# Recognition of a YjgF-like protein by an antibody Fv

The target was a YjgF-like protein: MVYVSGSLGIDPSTGRFVEGTVADRTDQIFRNISAILQEAGSSLKNIVKVNIFLTDMSNFQIMNEAYAKNIPEGVKPVRTCVAVKELPFGSDVEIECIAALDAV

The starting Fv, with each chain numbered sequentially, was: VH: QVQLVQSGAEVKKPGASVKLSCKASGFDIDDYAISWVRQAPGQGLEWMGEIITLFGKTNYAQKFQGRVTITADTSTSTAYMELSSLRSEDTAVYYCARESAYSTSKSGHYLYYVDESWGQGTLVTVSS VL: DIQMTQSPSSLSASVGDKVTITCHASQGINPSLAWYQQKPGKAPKPLIYAASHLLSGVPSRFSGGGSGADYTLTISSLQPEDFATYYCQQLKYKSPTFGQGTKVEIK

Modelled complex:
């Protein structure tokens, strides 16, 4: 099992948040998670649990649209989404996950 | 309480180097960018560079490229700035600051940066 | 780097006056501009982010405006504690650059 700690919508090459909405930051989070999982011998299709943290639940639908686009078809991971008071770097969204290793 | 406490004043000769420290408390230094800004006597603020420790990323102002090195030690929660080949015009107060992003609306669509918390400053005097 | 030019460089005003400071960027930064207040011997204190949004604890007499490349900081009724130097900073592009500052002095 691969445990991916909370990931932010920060572009690793610049160290800054990607411009745009919480959806754009969600897309960047999944790019970051995908890179971590591939390095560990896994992939997005192997995610079994996702925890999503928002600073305001009014962002849920916009975040969720990007989330759904990034999650592969098939059996969806179990998910928790909660509101928190603040996130690192002043982010509006943070996502952590657990993934199985690739069987093949 | 978010707090940045900087090292004490330094006196240096031209050509020397200086390494300043910035100790963070009340937050995890991995969770924010730390920037360095200087102010020559009677002059304005000048951004020097930043470190984003989580990604091992540094960005430097072009003026200081090649002379400045910004590092961090997460075990001691301390950021450092080293400036080499010192000249008299490097005499200034040097500040560290925590950079953070804020949303402009409750719906949280866009994030915008600001240097929200500043250290007390360290005077570096370069004299022949 | 983006050049930030403040006007005026200094001004004298009385308690109760309305004060307006301008900041011009060498290219569009809308709305990634912050304003800071600095008193002698002290570190800068943030006032405004994203051109017009007040940070927590900043009095409502402070306001920001503008768009594109041209921005303003307004103090609607100057108080004794507002005599300080004010800086703008762009944070849209790398090397977040500051304006040269505007000193607000007692008349």
């Amino acid at each position: 099992m691969v445990y991916v700690s909370g990931s932010l919508g920060i572009d690793p090459s610049t160290g800054r948040f990607v411009e745009g909405t919480v959806a754009d930051r969600t897309d960047q989070i999944f790019r970051n998670i995908s890179a971590i999982l591939q390095e560990a011998g896994s992939s997005l299709k192997n995610i079994v649990k996702v925890n999503i943290f928002l600073t305001d639940m009014s962002n849920f639908q916009i975040m969720n649209e990007a989330y759904a686009k990034n999650i592969p078809e098939g059996v969806k991971p179990v998910r928790t989404c909660v509101a928190v008071k603040e996130l690192p770097f002043g982010s509006d969204v943070e996502i952590e996950c657990i993934a199985a290793l690739d069987a093949v | 309480q978010v707090q940045l406490v900087q090292s004490g004043a330094e006196v240096k000769k031209p050509g020397a180097s200086v390494k300043l420290s910035c100790k963070a408390s009340g937050f995890d230094i991995d969770d924010y960018a730390i920037s360095w800004v200087r102010q020559a006597p009677g002059q304005g603020l000048e951004w020097m560079g930043e470190i984003i420790t989580l990604f091992g990323k540094t960005n430097y102002a072009q003026k200081f490229q090649g002379r400045v090195t910004i590092t961090a030690d997460t075990s001691t929660s301390t950021a450092y700035m080293e400036l080499s080949s010192l000249r008299s015009e490097d005499t200034a107060v040097y500040y560290c600051a925590r950079e953070s992003a804020y949303s402009t609306s409750k719906s949280g669509h866009y994030l915008y940066y600001v240097d929200e918390s500043w250290g007390q400053g360290t005077l570096v005097t370069v004299s022949s | 780097d983006i050049q930030m030019t403040q006007s005026p460089s200094s001004l004298s005003a009385s308690v109760g006056d309305k004060v307006t400071i301008t900041c011009h960027a060498s290219q569009g930064i809308n709305p990634s501009l912050a304003w800071y207040q600095q008193k002698p011997g002290k570190a800068p204190k943030p006032l405004i982010y994203a051109a017009s949004h007040l940070l927590s604890g900043v009095p409502s007499r402070f306001s920001g405006g503008g768009s594109g490349a041209d921005y303003t900081l307004t103090i609607s009724s100057l108080q004794p504690e507002d005599f300080a130097t004010y800086y703008c900073q762009q944070l849209k592009y790398k090397s977040p650059t500051f304006g040269q500052g505007t000193k607000v002095e007692i008349k």

All structures and effects on binding were predicted by computation, and none was measured experimentally.

## Heavy CDR-H3 and CDR-H2

Introduced into the binder, heavy L111M gave a predicted affinity that was compromised. The original leucine, in CDR-H3, lay against target F17, R25 and D92, whereas the methionine variant could not be placed reliably on the target. A branched side chain may have fitted this site better than a longer, more flexible one. The starting design remained the baseline, the design on which the next substitution was made and against which it was judged.

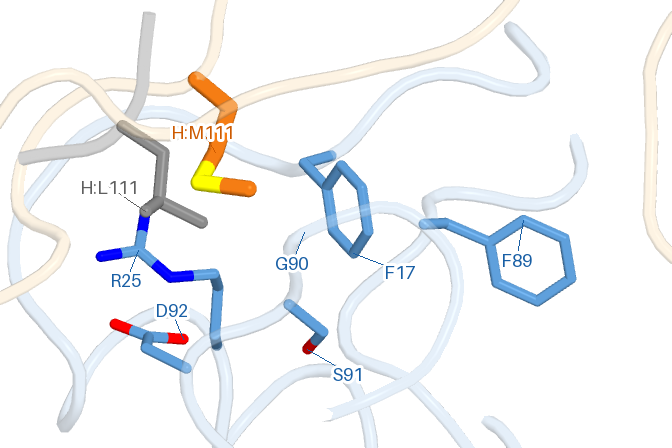
Heavy L111M is shown with the old side chain in gray, the new one in orange, and target F17, R25, F89, G90, S91 and D92 in blue. In every panel, a dashed line is a polar contact in that particular model; the discussion ignores those that don't recur across predictions.

Predicted binding by the heavy K57I variant far surpassed that of the baseline. In CDR-H2, the lysine had rested on target T14 and formed a hydrogen bond to the backbone of target S13. Isoleucine gave up that bond but stayed against T14. Elsewhere, heavy F55 gained contact with target F89, and heavy H109 lost its backbone hydrogen bond with target T21. A compact nonpolar residue probably cost less to bury here than a charged one, and may have helped the neighboring hydrophobic residues settle. The substitution was carried forward.

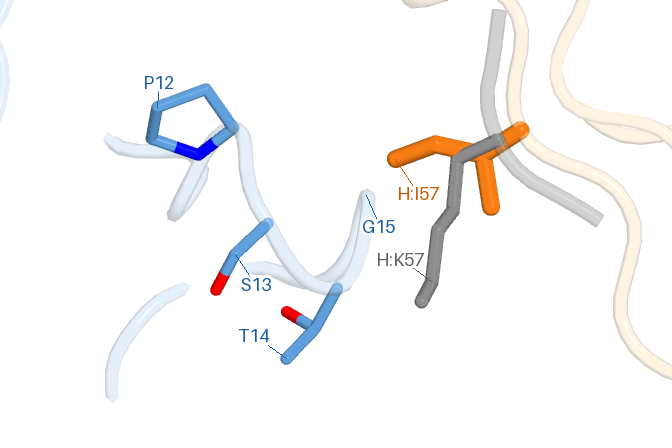
Heavy K57I is shown beside target P12, S13, T14 and G15.

## Around the target loop from T14 to R16

Binding was modelled for light L91D, which hurt it severely. The CDR-L3 leucine had only grazed target R16, and the aspartate formed a salt bridge with it. Although heavy I57 also gained contact with target P12, heavy L54 and F55 both came away from target F89, and the backbone of heavy K106 lost its hydrogen bond to target S58. The new charge pair apparently did not repay these losses or the cost of stripping water from a carboxylate. The baseline kept its leucine.

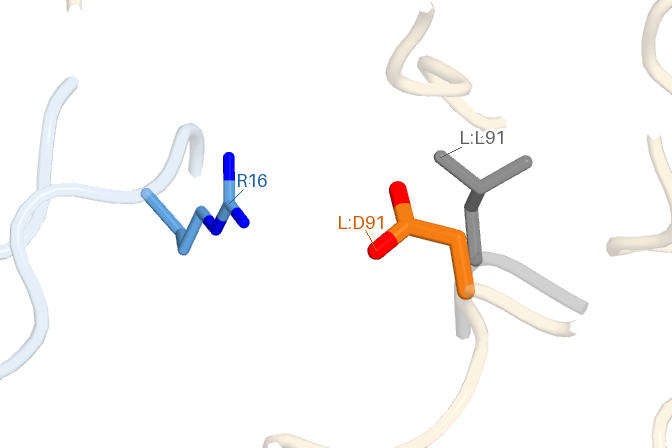
Light L91D is shown with target R16.

The predicted effect of heavy I52L on binding was strongly detrimental. The CDR-H2 isoleucine sat against target G15 and F89, and with leucine no dependable binding arrangement emerged. Because these isomers differ mainly in where they branch, the result suggested that the site depended on shape as well as hydrophobicity. Isoleucine was retained.

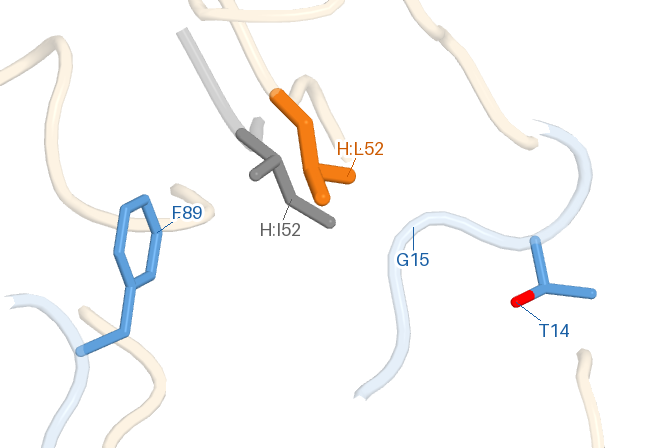
Heavy I52L is shown among target T14, G15 and F89.

## The CDR-H3 backbone and its side chains

Binding after heavy G108Q was predicted to be much weaker. The glycine backbone had formed hydrogen bonds with the backbone of target V22 and with target N59. Glutamine made neither and merely brushed target T21 and V22, while a hydrogen bond between heavy Y32 and target E86 also disappeared. A side chain here plausibly kept the loop from approaching the target's helices closely, and the substitution was set aside.

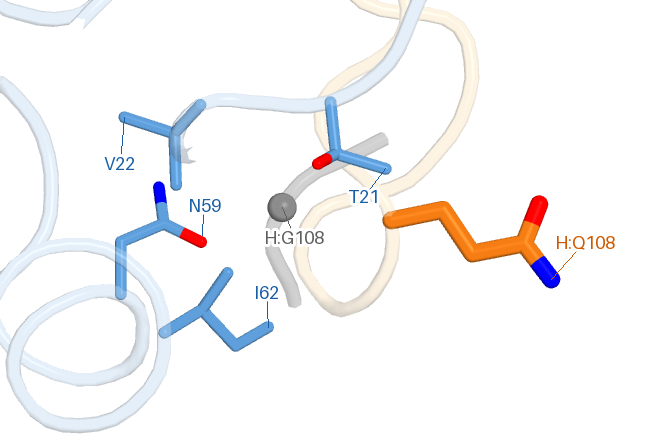
Heavy G108Q is shown near target T21, V22, N59 and I62.

At the same position, heavy G108A sharply lowered computed binding. The variant yielded no trustworthy model of the complex, so the fate of the bonds to target V22 and N59 could not be read. Even a methyl group may have been too large, or the loop may have needed backbone angles that only glycine adopts easily. Glycine stayed in the baseline.

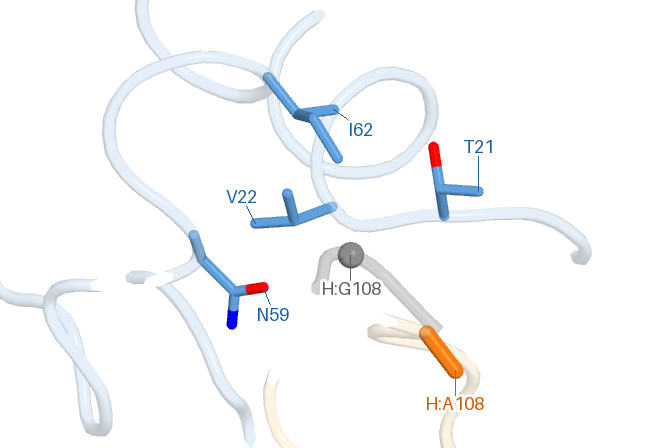
Heavy G108A is laid onto the earlier design's pose, with target T21, V22, N59 and I62.

Placed in the baseline, heavy L111T gave a greatly reduced predicted affinity. Leucine had reached target F17, R25 and D92, but the position of the threonine variant on the target was uncertain. Being shorter and more polar, threonine would presumably have covered less of the phenylalanine ring and the arginine's aliphatic stem. It was not kept.

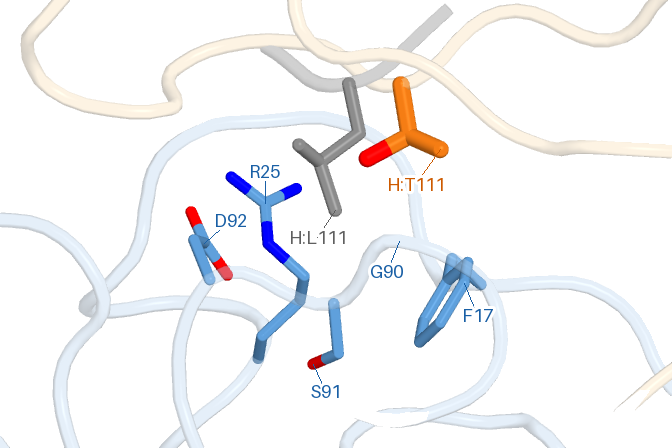
Heavy L111T is shown with target F17, R25, G90, S91 and D92.

Modelled binding by the heavy H109D variant surpassed that of the baseline. Histidine and aspartate each used their backbone to form a hydrogen bond to target R25, so the direct contacts did not explain the gain. A longer-range attraction to that arginine or a change in the loop's preferred shape was possible. Heavy D109 joined I57 in the new baseline.

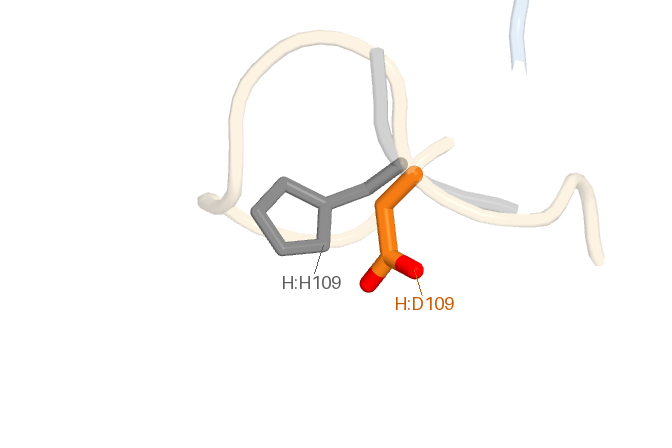
Heavy H109D is shown with no target residue close enough to be drawn.

Binding was computed for heavy Y113I, which hurt it badly. The tyrosine lay along target R16 and F17 and formed a hydrogen bond to the backbone of F17, whereas the isoleucine variant found no well-defined place on the target. Both the flat ring and the hydroxyl had been removed, so this trial could not separate their contributions. The baseline was unchanged.

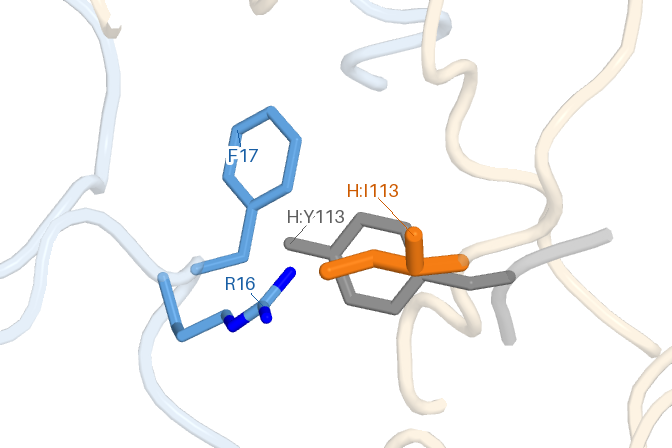
Heavy Y113I is shown beside target R16 and F17.

The effect of heavy L111E on predicted binding was highly detrimental. In this baseline the leucine contacted target F17 and R25. Glutamate might in principle have paired with the arginine, but no reliable complex was obtained. Together with the methionine and threonine results, this suggested that the site favored leucine's particular nonpolar shape, even beside a positive charge. Leucine was again retained.

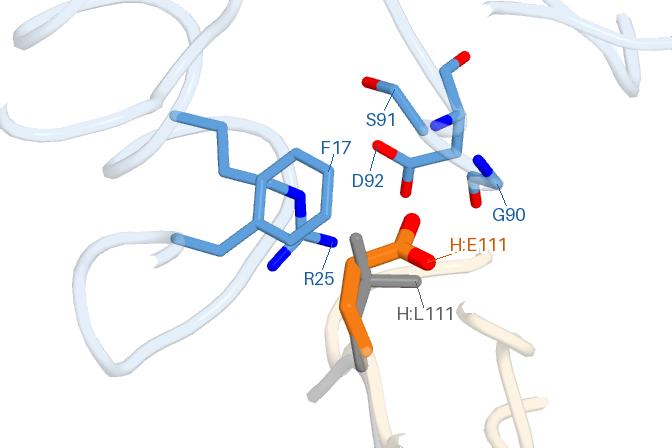
Heavy L111E is laid onto the earlier design's pose, with target F17, R25, G90, S91 and D92.

## Heavy-chain contacts with target F89, V22 and F17

Binding after heavy L54M was predicted to be about the same. Methionine leaned on target F89 just as the CDR-H2 leucine had, which suggested that this contact was less particular about the shape of its nonpolar partner than the one at heavy position 52. With no clear gain, the substitution was not adopted.

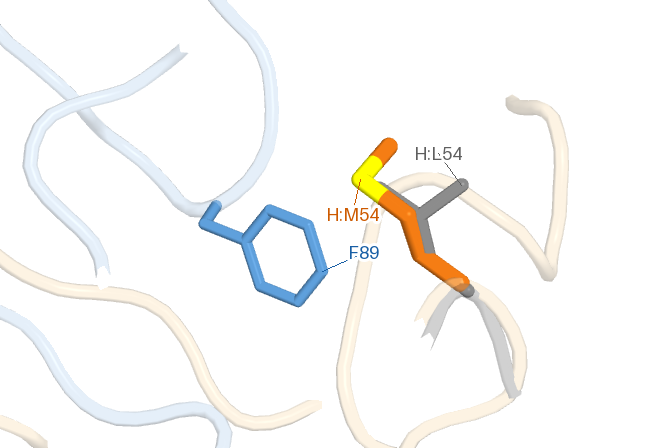
Heavy L54M is shown with target F89.

In CDR-H3, heavy G108L lowered modelled binding by a wide margin. The glycine's backbone hydrogen bonds with target V22 and N59 gave way to a glancing contact with target T21, and light K92 lost its salt bridge with target E19. Polar, small and bulky nonpolar side chains had all fared poorly here, which pointed to the presence of any side chain as the likely difficulty. The baseline kept glycine.

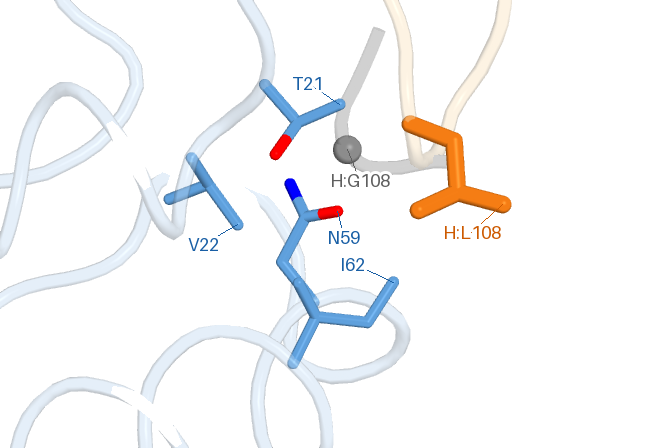
Heavy G108L is shown near target T21, V22, N59 and I62.

Introduced into the binder, heavy Y113F left predicted affinity severely compromised. Phenylalanine preserved the ring that had lain against target R16 and F17 but lacked the hydroxyl that bonded to the F17 backbone, and the complex could not be modelled with certainty. An aromatic ring alone therefore seemed insufficient, and the hydroxyl probably helped anchor the loop. Tyrosine remained.

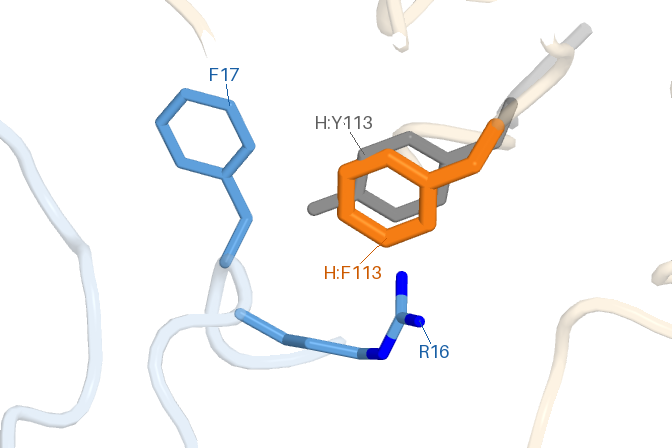
Heavy Y113F is shown beside target R16 and F17.

## Around target E19 and G20

Predicted binding by the heavy Y110Q variant exceeded that of the baseline. The CDR-H3 tyrosine had simply rested on target G20. Glutamine lay against target E19 and formed hydrogen bonds to the G20 backbone through both its own backbone and its side chain. The backbone of heavy G108 also gained a hydrogen bond to target R25. Glycine leaves its main chain accessible, and a slender amide probably matched this polar stretch better than a bulky ring. The substitution entered the baseline.

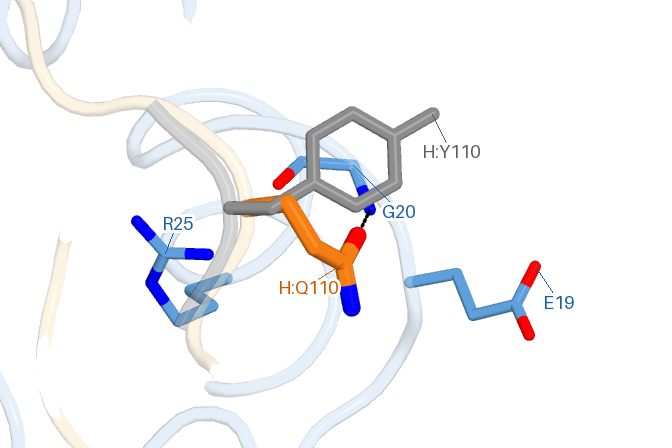
Heavy Y110Q is shown with target E19, G20 and R25.

In CDR-L1, light S32F kept predicted binding roughly steady. The serine had no consistent contact with the target, and the much larger phenylalanine only skimmed target E19. The position appeared to lie at the margin of the interface, where added bulk made little difference, and serine was kept.

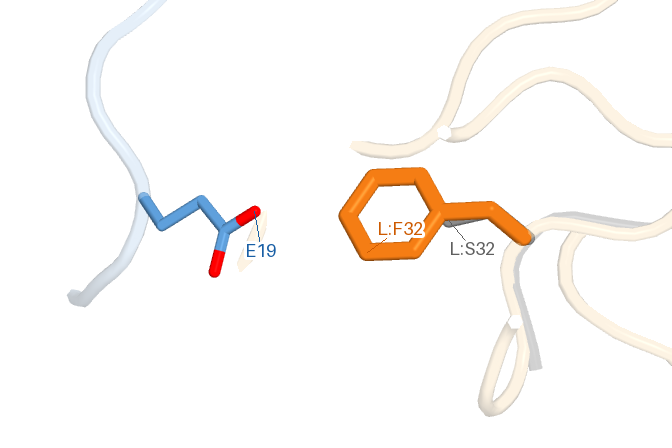
Light S32F is shown with target E19.

## The interface as a whole

The best design carried heavy K57I, H109D and Y110Q. It was predicted to bind far better than the starting Fv, and its interface was modelled with confidence.

Its sequence was: VH: QVQLVQSGAEVKKPGASVKLSCKASGFDIDDYAISWVRQAPGQGLEWMGEIITLFGITNYAQKFQGRVTITADTSTSTAYMELSSLRSEDTAVYYCARESAYSTSKSGDQLYYVDESWGQGTLVTVSS VL: DIQMTQSPSSLSASVGDKVTITCHASQGINPSLAWYQQKPGKAPKPLIYAASHLLSGVPSRFSGGGSGADYTLTISSLQPEDFATYYCQQLKYKSPTFGQGTKVEIK

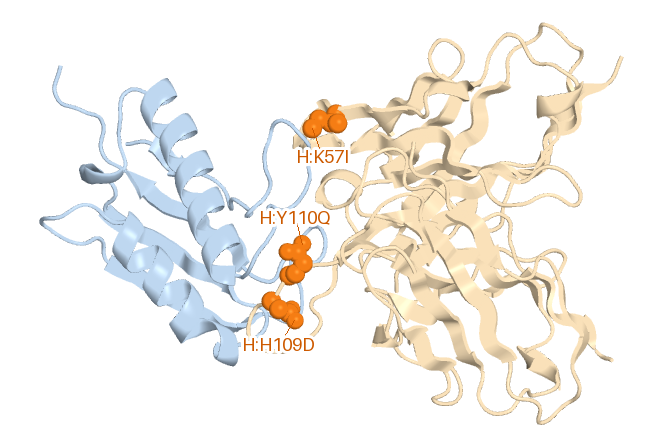
The whole final complex is shown with the target in pale blue, the binder in pale orange, and the side chains that differ from the start as orange spheres.

The predictions favored a binder that held the target's loops mainly through the heavy chain. Around target F89 and the stretch from I10 to G15, they favored a nonpolar surface made of heavy Y32, I52, L54, F55 and I57, with backbone hydrogen bonds from heavy D31 and A101 to target F89. Isoleucine was preferred to leucine at heavy position 52 and to lysine at 57, while 54 accepted leucine or methionine.

In CDR-H3, they favored glycine at 108 for close backbone bonding, leucine at 111 against target F17 and R25, and tyrosine at 113 with its hydroxyl on the target backbone. Aspartate was preferred to histidine at heavy 109, for reasons the contacts left open, and a hydrogen-bonding glutamine to tyrosine at heavy 110. Salt bridges from heavy E50 and E99 to target R16, and from light K92 to target E19, also appeared in the final model, although no trial varied those binder residues.

The changes to avoid, according to the predictions, were adding a side chain at heavy 108, altering the shape or polarity of heavy L111, moving the branch of heavy I52, and removing the hydroxyl of heavy Y113. They also weighed against aspartate at light 91, where an extra salt bridge came with lost packing around target F89.